Scientist: The target is 7,8-dihydroneopterin aldolase from Bacteroidales, with the sequence MKSFIHIDDIRLHACHGVLPQEQLTGNDYIINVRVGYDISRAMYTDDVADTLNYAEVYNIIKEEMNVPSKLIEHVAGRITDHLMASYADITSITLRITKLNPPMGADCNGAGVEITVTRGDA

The starting minibinder is GPEDIVIIIRSKKKAYGRKLVRIARENLKYLAKKGLTLDEMVEVIAEWARYYLLPGDKAVVRSPSGKEIEVRPA

Predicted structure:
């Protein structure tokens, strides 16, 4: 069985970017995360200890988003590395980070990155 | 206060221009919490606007002191 734990449309303000103004005033971000994790035991036990606590996943995302980077690719790398290191039983992470109203002279809702990492990938 | 800063955005896409004014007003609240003077806020917002304006758009940002910056797309 494959199973996933996910958090949808996390809304955070952060100061990532290469432009000085981005670093000073920041941007709003939407983050989506989908974590591969075997929940089969929790399906029978109904015990919170037998699953991955999505509140802890959220806190890691928030912590890393609070540390500015020039590139949101770098932030995505820090988030996935932190999660993989903290929870040995994570099998995969799909992470999407969208900068809302990006400073690129375009009328769009957002721009961002999406990555999927699997435990054991180089 | 920051509400006294004048922000005028002239864009052929009027809904987009209104969106930029709204975002600029939110950014002013953030800057006020950081302790910037009104003139410093005008400088930050003007530079911010350079990277959002569409080709052909123009903006003016002015403080109550009379400091004024005309903005063109970056």
């Amino acid at each position: 069985m494959k199973s996933f734990i996910h958090i949808d449309d996390i809304r955070l303000h952060a100061c990532h970017g290469v432009l000085p103004q981005e670093q000073l005033t920041g941007n709003d971000y939407i983050i989506n995360v989908r974590v591969g994790y075997d929940i089969s035991r929790a399906m029978y036990t109904d015990d919170v200890a037998d699953t991955l606590n999505y509140a802890e996943v959220y806190n890691i995302i928030k912590e890393e988003m609070n540390v500015p980077s020039k590139l949101i690719e770098h932030v995505a790398g820090r988030i996935t590395d932190h999660l993989m290191a903290s929870y040995a039983d994570i099998t995969s992470i799909t992470l999407r980070i969208t900068k809302l109203n990006p400073p690129m002279g375009a009328d769009c809702n957002g721009a961002g990155v999406e990555i999927t990492v699997t435990r054991g990938d180089a | 206060g920051p509400e006294d800063i004048v922000i005028i955005i002239r864009s052929k896409k009027k809904a987009y221009g209104r969106k930029l004014v709204r975002i600029a007003r939110e950014n002013l609240k953030y800057l006020a919490k950081k302790g910037l003077t009104l003139d410093e806020m005008v400088e930050v917002i003007a530079e911010w606007a350079r990277y959002y304006l569409l080709p052909g758009d123009k903006a003016v940002v002015r403080s109550p002191s009379g400091k004024e910056i005309e903005v063109r797309p970056a």

Colleague: All the structures and binding outcomes here are computed predictions, not measurements.

Scientist: The first step gives the binder aspartate in place of Tyr16 and histidine in place of Leu54. What happens?

Colleague: The pair is expected to reduce affinity greatly, so the start remains the running best. Tyr16, in helix 1, originally rests against the target's Asp107, and Leu54, in a loop, against its Ala106. Afterwards the binder cannot be placed reliably. Repulsion between the aspartates is plausible, but either replacement could be responsible.

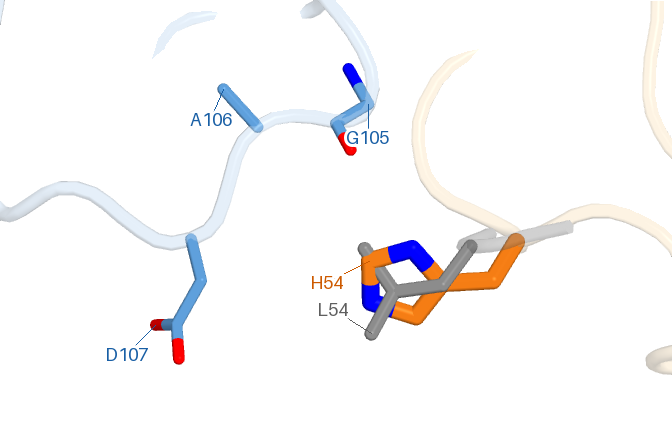
Histidine in place of Leu54, with the old side chain gray, the new one orange, and target residues Gly105, Ala106 and Asp107 blue. In every panel, a dashed line is a polar contact in that particular model; the description keeps to bonds found in a majority of the models.

Scientist: What about aspartate in place of Glu47, in helix 2?

Colleague: Predicted binding is essentially unchanged, and the replacement is not kept. Both acids only graze the target's Gln21.

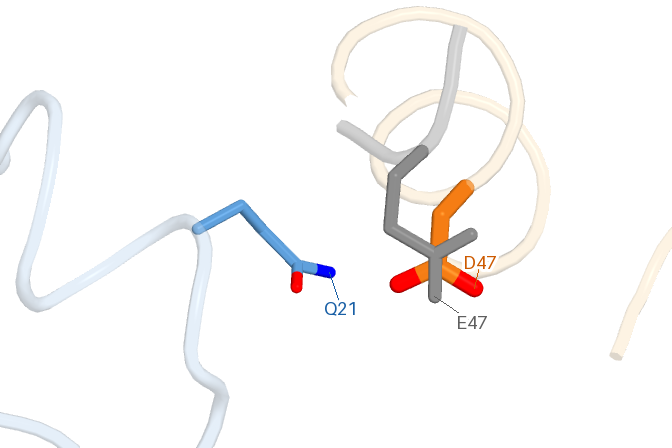
Aspartate in place of Glu47, beside target Gln21.

Scientist: And arginine in place of Glu70, in strand 3?

Colleague: It comes out about level, so the running best stands. Neither side chain has a lasting contact with the target, which probably explains why reversing the charge matters so little.

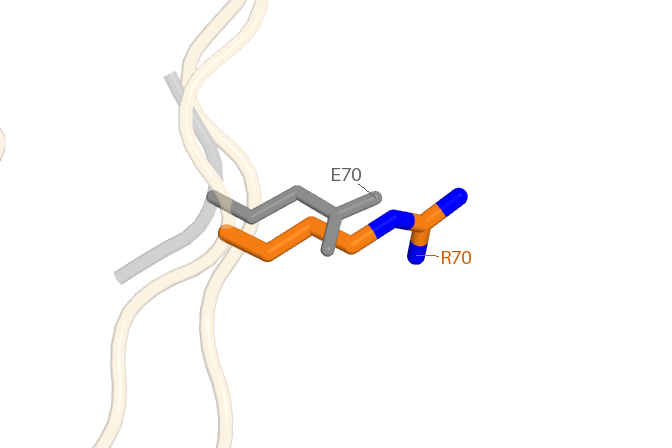
Arginine in place of Glu70, with no target residue near enough to draw.

Scientist: How does arginine in place of Tyr30, in helix 1, fare?

Colleague: It is a far better predicted binder and becomes the running best. Tyrosine only brushes the target's Thr25. Arginine lies against the target's His13, hydrogen-bonds to it and forms a salt bridge with its Asp28. A long, positive side chain seems to suit this patch, even though the binder's Glu26 now sits near the like charge of Asp28.

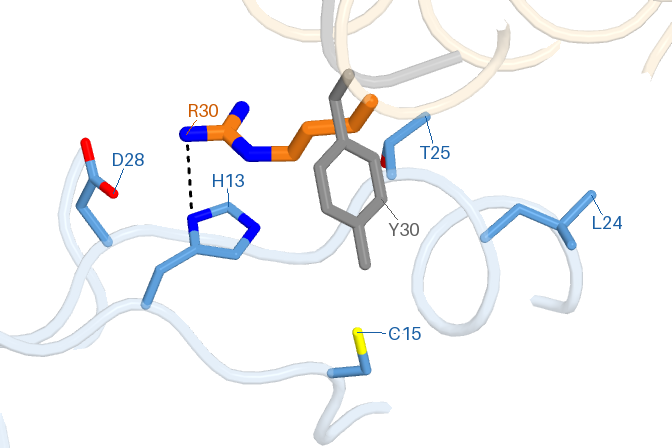
Arginine in place of Tyr30, among target His13, Thr25 and Asp28.

Scientist: Next come leucine in place of Ile23 and aspartate in place of Glu47.

Colleague: Together they come out ahead, and both are carried forward. In helix 1, leucine leans on the target's Asn101 as isoleucine does, while position 47 still skims its Gln21. The contacts don't explain the gain. Leucine generally favors helices and the aspartate was neutral earlier, but leucine is never tried alone.

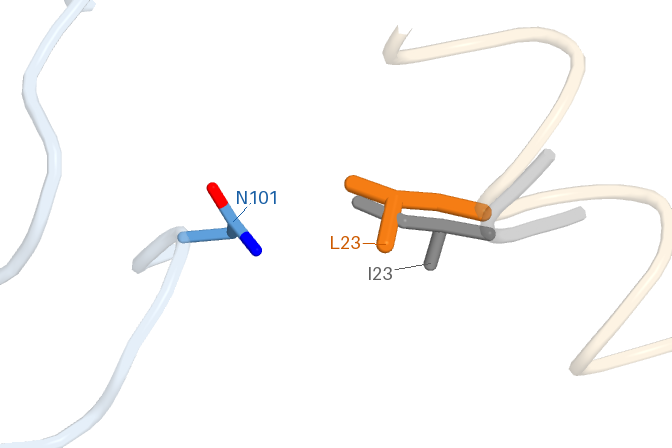
Leucine in place of Ile23, beside target Asn101.

Scientist: What does arginine in place of Tyr52, in helix 2, do?

Colleague: It is expected to enhance affinity and joins the running best. Like tyrosine, it hydrogen-bonds to the target's Asn27 and Asn101 backbone and lies against Pro102 and Pro103. It gives up packing against Asn101 but adds a hydrogen bond to the target's Gln21, and the packing of other binder residues on those two shifts. Arginine's branched, donor-rich tip probably serves this polar site better than a hydroxyl.

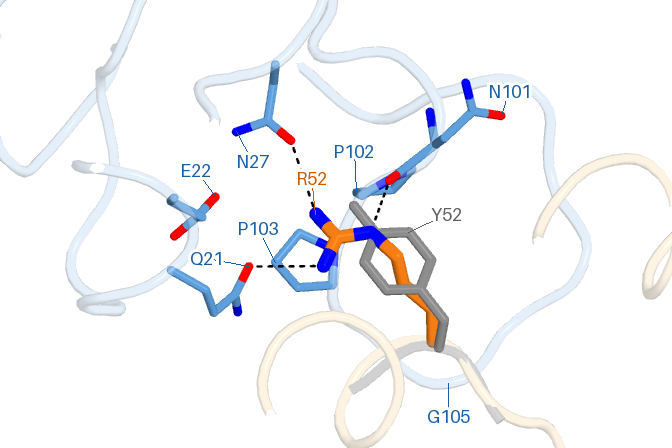
Arginine in place of Tyr52, among target Gln21, Asn27, Asn101, Pro102 and Pro103.

Scientist: Suppose the binder has threonine in place of both Asn27 and Arg30?

Colleague: That falls behind in the prediction and is dropped. Position 27, in helix 1, still meets the target's Thr25, but Thr30 loses the hydrogen bond to its His13 and the salt bridge to its Asp28. Those losses are a likely cause, though this step doesn't separate the replacements.

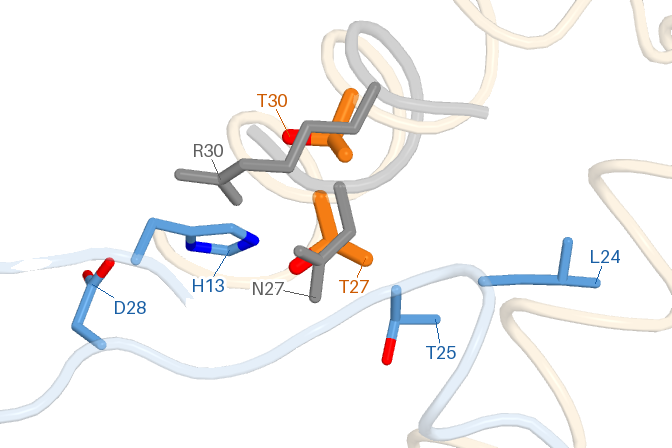
Threonine in place of binder Asn27 and Arg30, near target His13, Leu24, Thr25 and Asp28.

Scientist: And valine in place of Ile9, with aspartate in place of the binder's Asn27?

Colleague: The result is a poorer predicted binder, so neither stays. Position 9, in strand 1, has no stable target contact either way. Asp27 keeps touching the target's Thr25 and adds a hydrogen bond to it, while the binder's Arg52 loses its packing on target Pro102. The new bond may not repay the cost of drawing a charge out of water, or the smaller valine may loosen the fold.

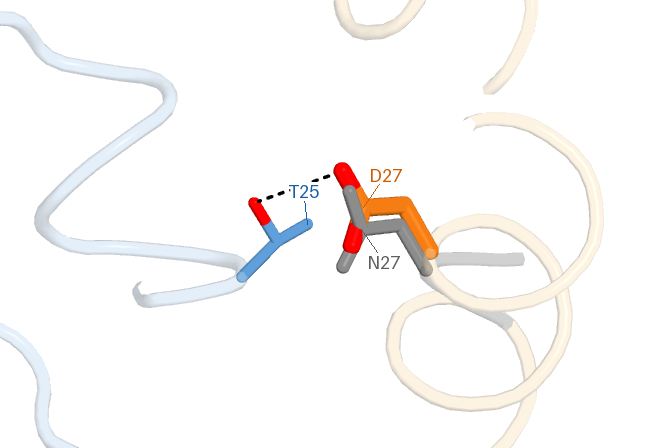
Aspartate in place of binder Asn27, beside target Thr25.

Scientist: What about glutamate in place of Leu31, in helix 1?

Colleague: This is expected to reduce affinity, and leucine stays. Leucine covers the target's Leu24 and Thr25, whereas glutamate keeps only Thr25. The binder's Lys34 trades packing on Leu24 for a hydrogen bond to that residue's backbone, and Arg30 loses its bond to target His13. The patch around Leu24 appears to prefer a nonpolar partner.

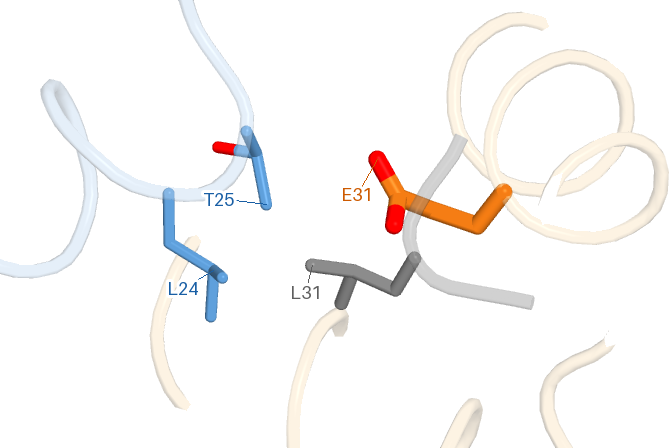
Glutamate in place of Leu31, beside target Leu24 and Thr25.

Scientist: How about leucine in place of Tyr51, in helix 2?

Colleague: Leucine comes out behind and is set aside. Both residues contact the target's Leu19 and Pro103 and make backbone-to-backbone hydrogen bonds with its Met104 and Gly105. Leucine even adds contact with its Gln21, so no lost partner explains the result. Perhaps the broad ring fits that surface better.

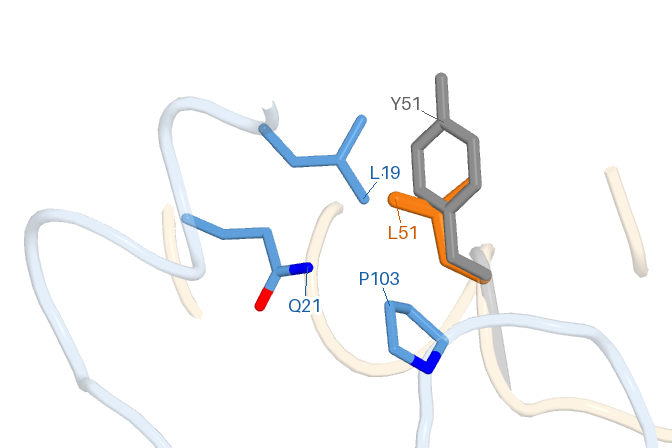
Leucine in place of Tyr51, among target Leu19, Gln21 and Pro103.

Scientist: What if tyrosine returns in place of Arg30?

Colleague: It makes a poorer predicted binder, so arginine remains. The ring rests on the target's His13 and Thr25 but supplies neither the hydrogen bond nor the salt bridge. Packing alone seems an inadequate substitute.

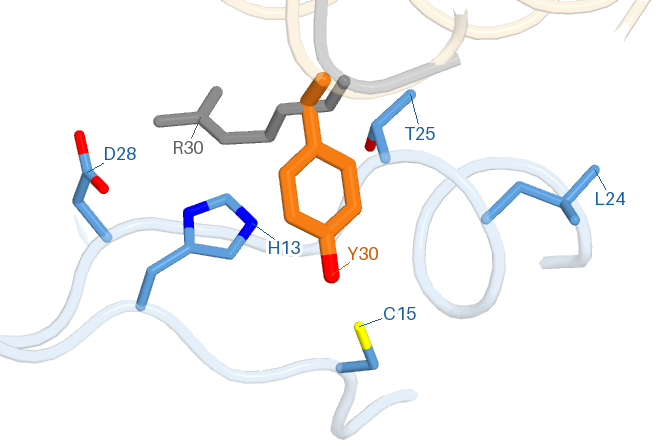
Tyrosine in place of Arg30, among target His13, Thr25 and Asp28.

Scientist: The next step puts glutamate in place of Asp47 and lysine in place of Pro55.

Colleague: Expected affinity hardly moves, and neither is adopted. Asp47 by now sits against the target's Gln21, which glutamate only brushes. Pro55, in a loop, grazes the target's Gly105, and lysine finds no regular partner. These contacts appear to contribute little.

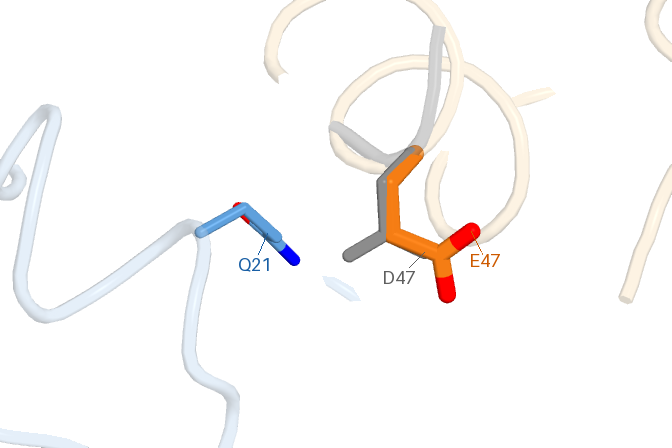
Glutamate in place of Asp47, beside target Gln21.

Scientist: And phenylalanine in place of Tyr16, with leucine in place of Asp47?

Colleague: The prediction puts them behind, and the running best holds. There, Tyr16 hydrogen-bonds to the backbone of the target's Ala106. Phenylalanine, lacking the hydroxyl, loses that bond but stays against target Asp107. Leu47 still meets the target's Gln21, though the binder's Val44 no longer does. Either replacement could carry the cost.

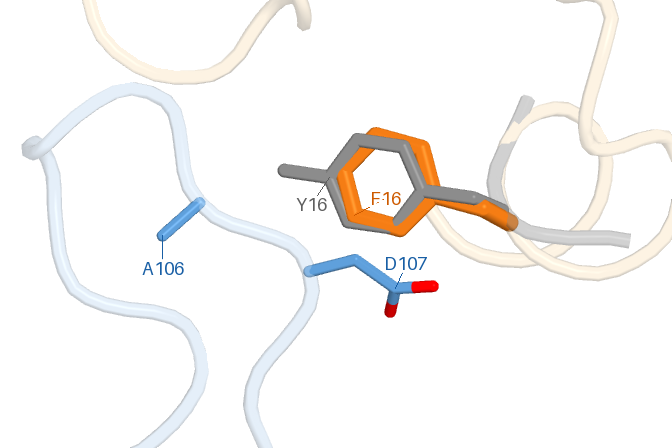
Phenylalanine in place of Tyr16, beside target Ala106 and Asp107.

Scientist: What does glutamate in place of Arg30 do?

Colleague: It is expected to reduce affinity and is discarded. The contacts with the target's His13 and Asp28 vanish, leaving a faint touch on its Thr25. An acid cannot form the salt bridge with Asp28, which fits the apparent preference for a positive charge here.

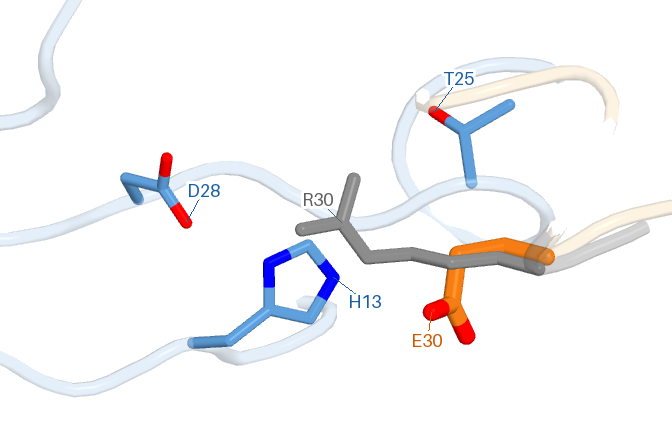
Glutamate in place of Arg30, near target His13, Thr25 and Asp28.

Scientist: And tyrosine in place of Asp47?

Colleague: That is a poorer predicted binder, so aspartate stays. Tyrosine keeps contact with the target's Gln21 and reaches its Pro20 too, so the contacts offer no clear reason. With the two acids faring alike, this position may prefer a negative charge to a bulky ring.

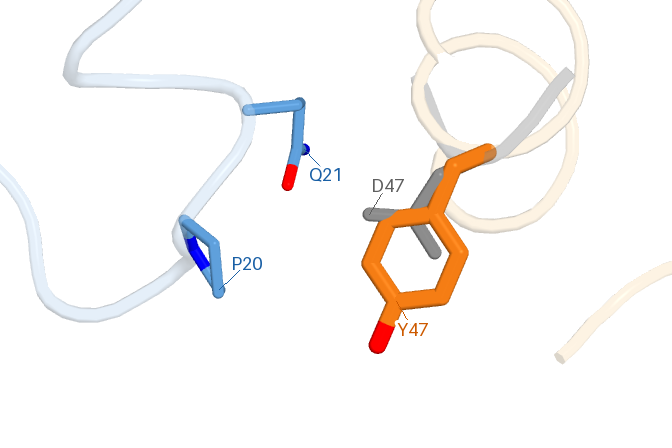
Tyrosine in place of Asp47, beside target Pro20 and Gln21.

Scientist: How does glutamate in place of Leu53, in a loop, fare?

Colleague: The prediction is roughly a tie, and leucine is retained. Either residue scarcely reaches the target's Gly105, so this side chain probably matters little to the interface.

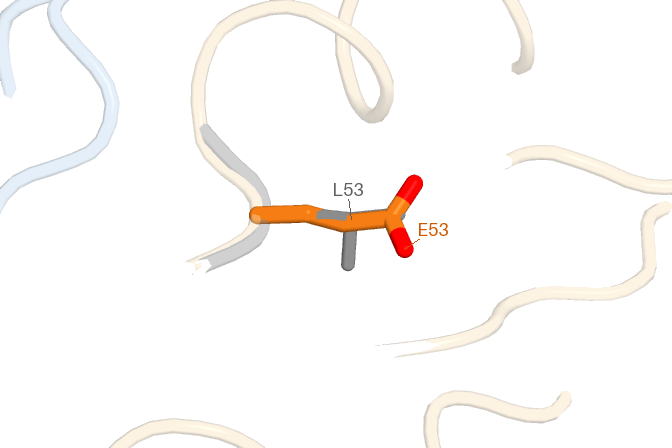
Glutamate in place of Leu53, with no target residue near enough to draw.

Scientist: Next door, what about serine in place of Leu54?

Colleague: Serine comes out behind and is not kept. Leucine lies across the target's Ala106 and Asp107. Serine exchanges that for a hydrogen bond to the backbone of target Gly105, and the binder's Arg52 slips off target Pro102. The small polar group apparently cannot make up for the lost packing.

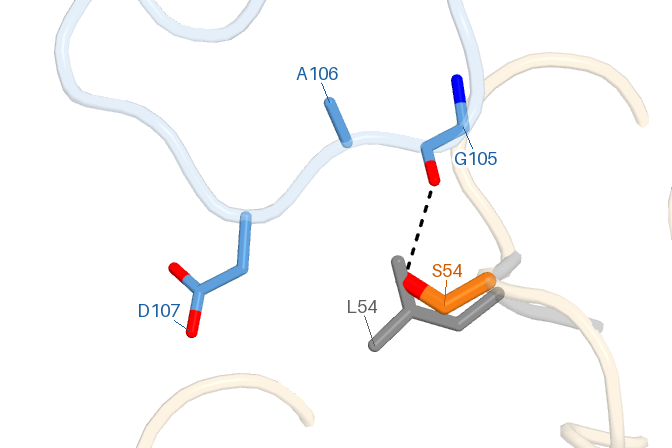
Serine in place of Leu54, near target Gly105, Ala106 and Asp107.

Scientist: What happens with aspartate in place of Leu23 and tyrosine in place of Leu54?

Colleague: They give a far poorer predicted binder, and both are dropped. Asp23 hardly reaches the target's Asn101, where leucine fits closely. Tyr54 spreads over target Gly105 to Asp107 and hydrogen-bonds to the Ala106 backbone. Meanwhile the binder's Tyr16 moves its hydrogen bond from Ala106 to Asn101, and both it and the binder's Lys13 stop packing against Asp107. The new ring may displace Tyr16, although the charge at position 23 could matter as much.

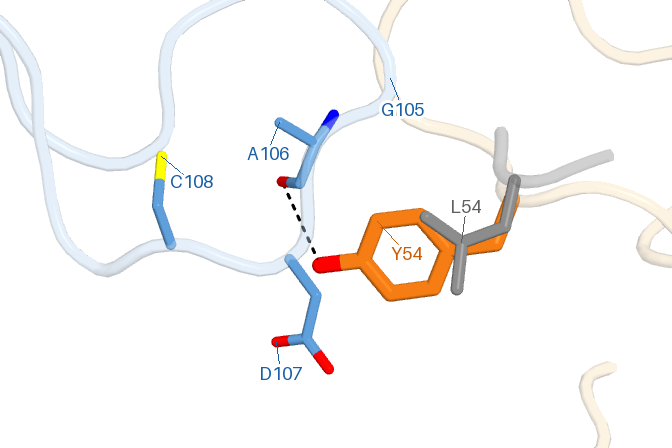
Tyrosine in place of Leu54, near target Gly105, Ala106, Asp107 and Cys108.

Scientist: And serine in place of Tyr16, with phenylalanine in place of Leu53?

Colleague: The pair is expected to reduce affinity, leaving the running best as it is. Serine loses tyrosine's hold on the target's Ala106 and Asp107, while position 53 still only skims its Gly105. The binder's Arg52 also loses its packing on target Pro102. Removing the tyrosine is the likelier cause, but it isn't isolated.

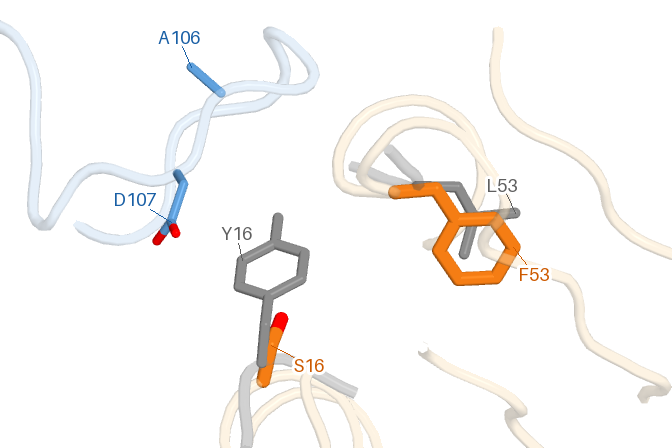
Serine in place of Tyr16 and phenylalanine in place of Leu53, with target Ala106 and Asp107.

Scientist: Which design is best overall?

Colleague: The one carrying Leu23, Arg30, Asp47 and Arg52. It is a far better predicted binder than the start, with a confidently modelled interface, and its sequence is GPEDIVIIIRSKKKAYGRKLVRLARENLKRLAKKGLTLDEMVEVIADWARYRLLPGDKAVVRSPSGKEIEVRPA

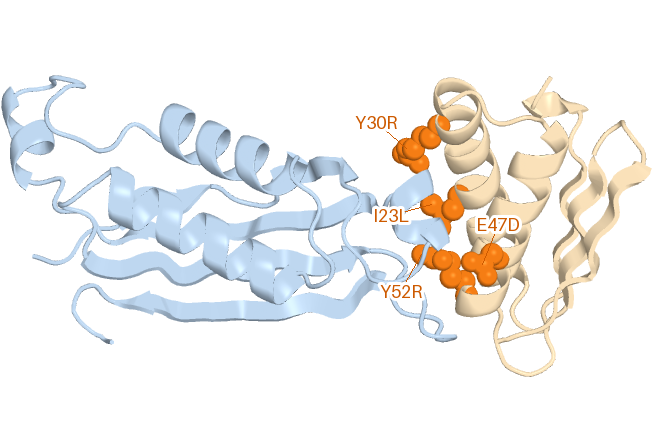
The whole final complex, with the target pale blue, the binder pale orange and the side chains that differ from the start as orange spheres.

Scientist: So what does this target want from a binder?

Colleague: The predictions most clearly favor arginine at two binder positions. Arg30 reaches the target's His13 and Asp28, and Arg52 hydrogen-bonds to its Gln21, Asn27 and Asn101 backbone while resting on Pro102 and Pro103.

Around them, the predictions favor nonpolar or aromatic packing: Leu31 on the target's Leu24 and Thr25, Tyr51 on its Leu19 and Pro103, and Leu54 on its Ala106 and Asp107. Tyr16 against that same target loop and Leu23 against Asn101 also look useful, though their evidence comes only from paired replacements. Either acid suits position 47, and positions 53 and 70 tolerate the charge changes tried.

The predictions argue against tyrosine or glutamate at 30, glutamate at 31, tyrosine at 47, leucine at 51 and serine at 54. A new hydrogen bond or extra contact does not by itself improve predicted affinity, especially when established packing is lost.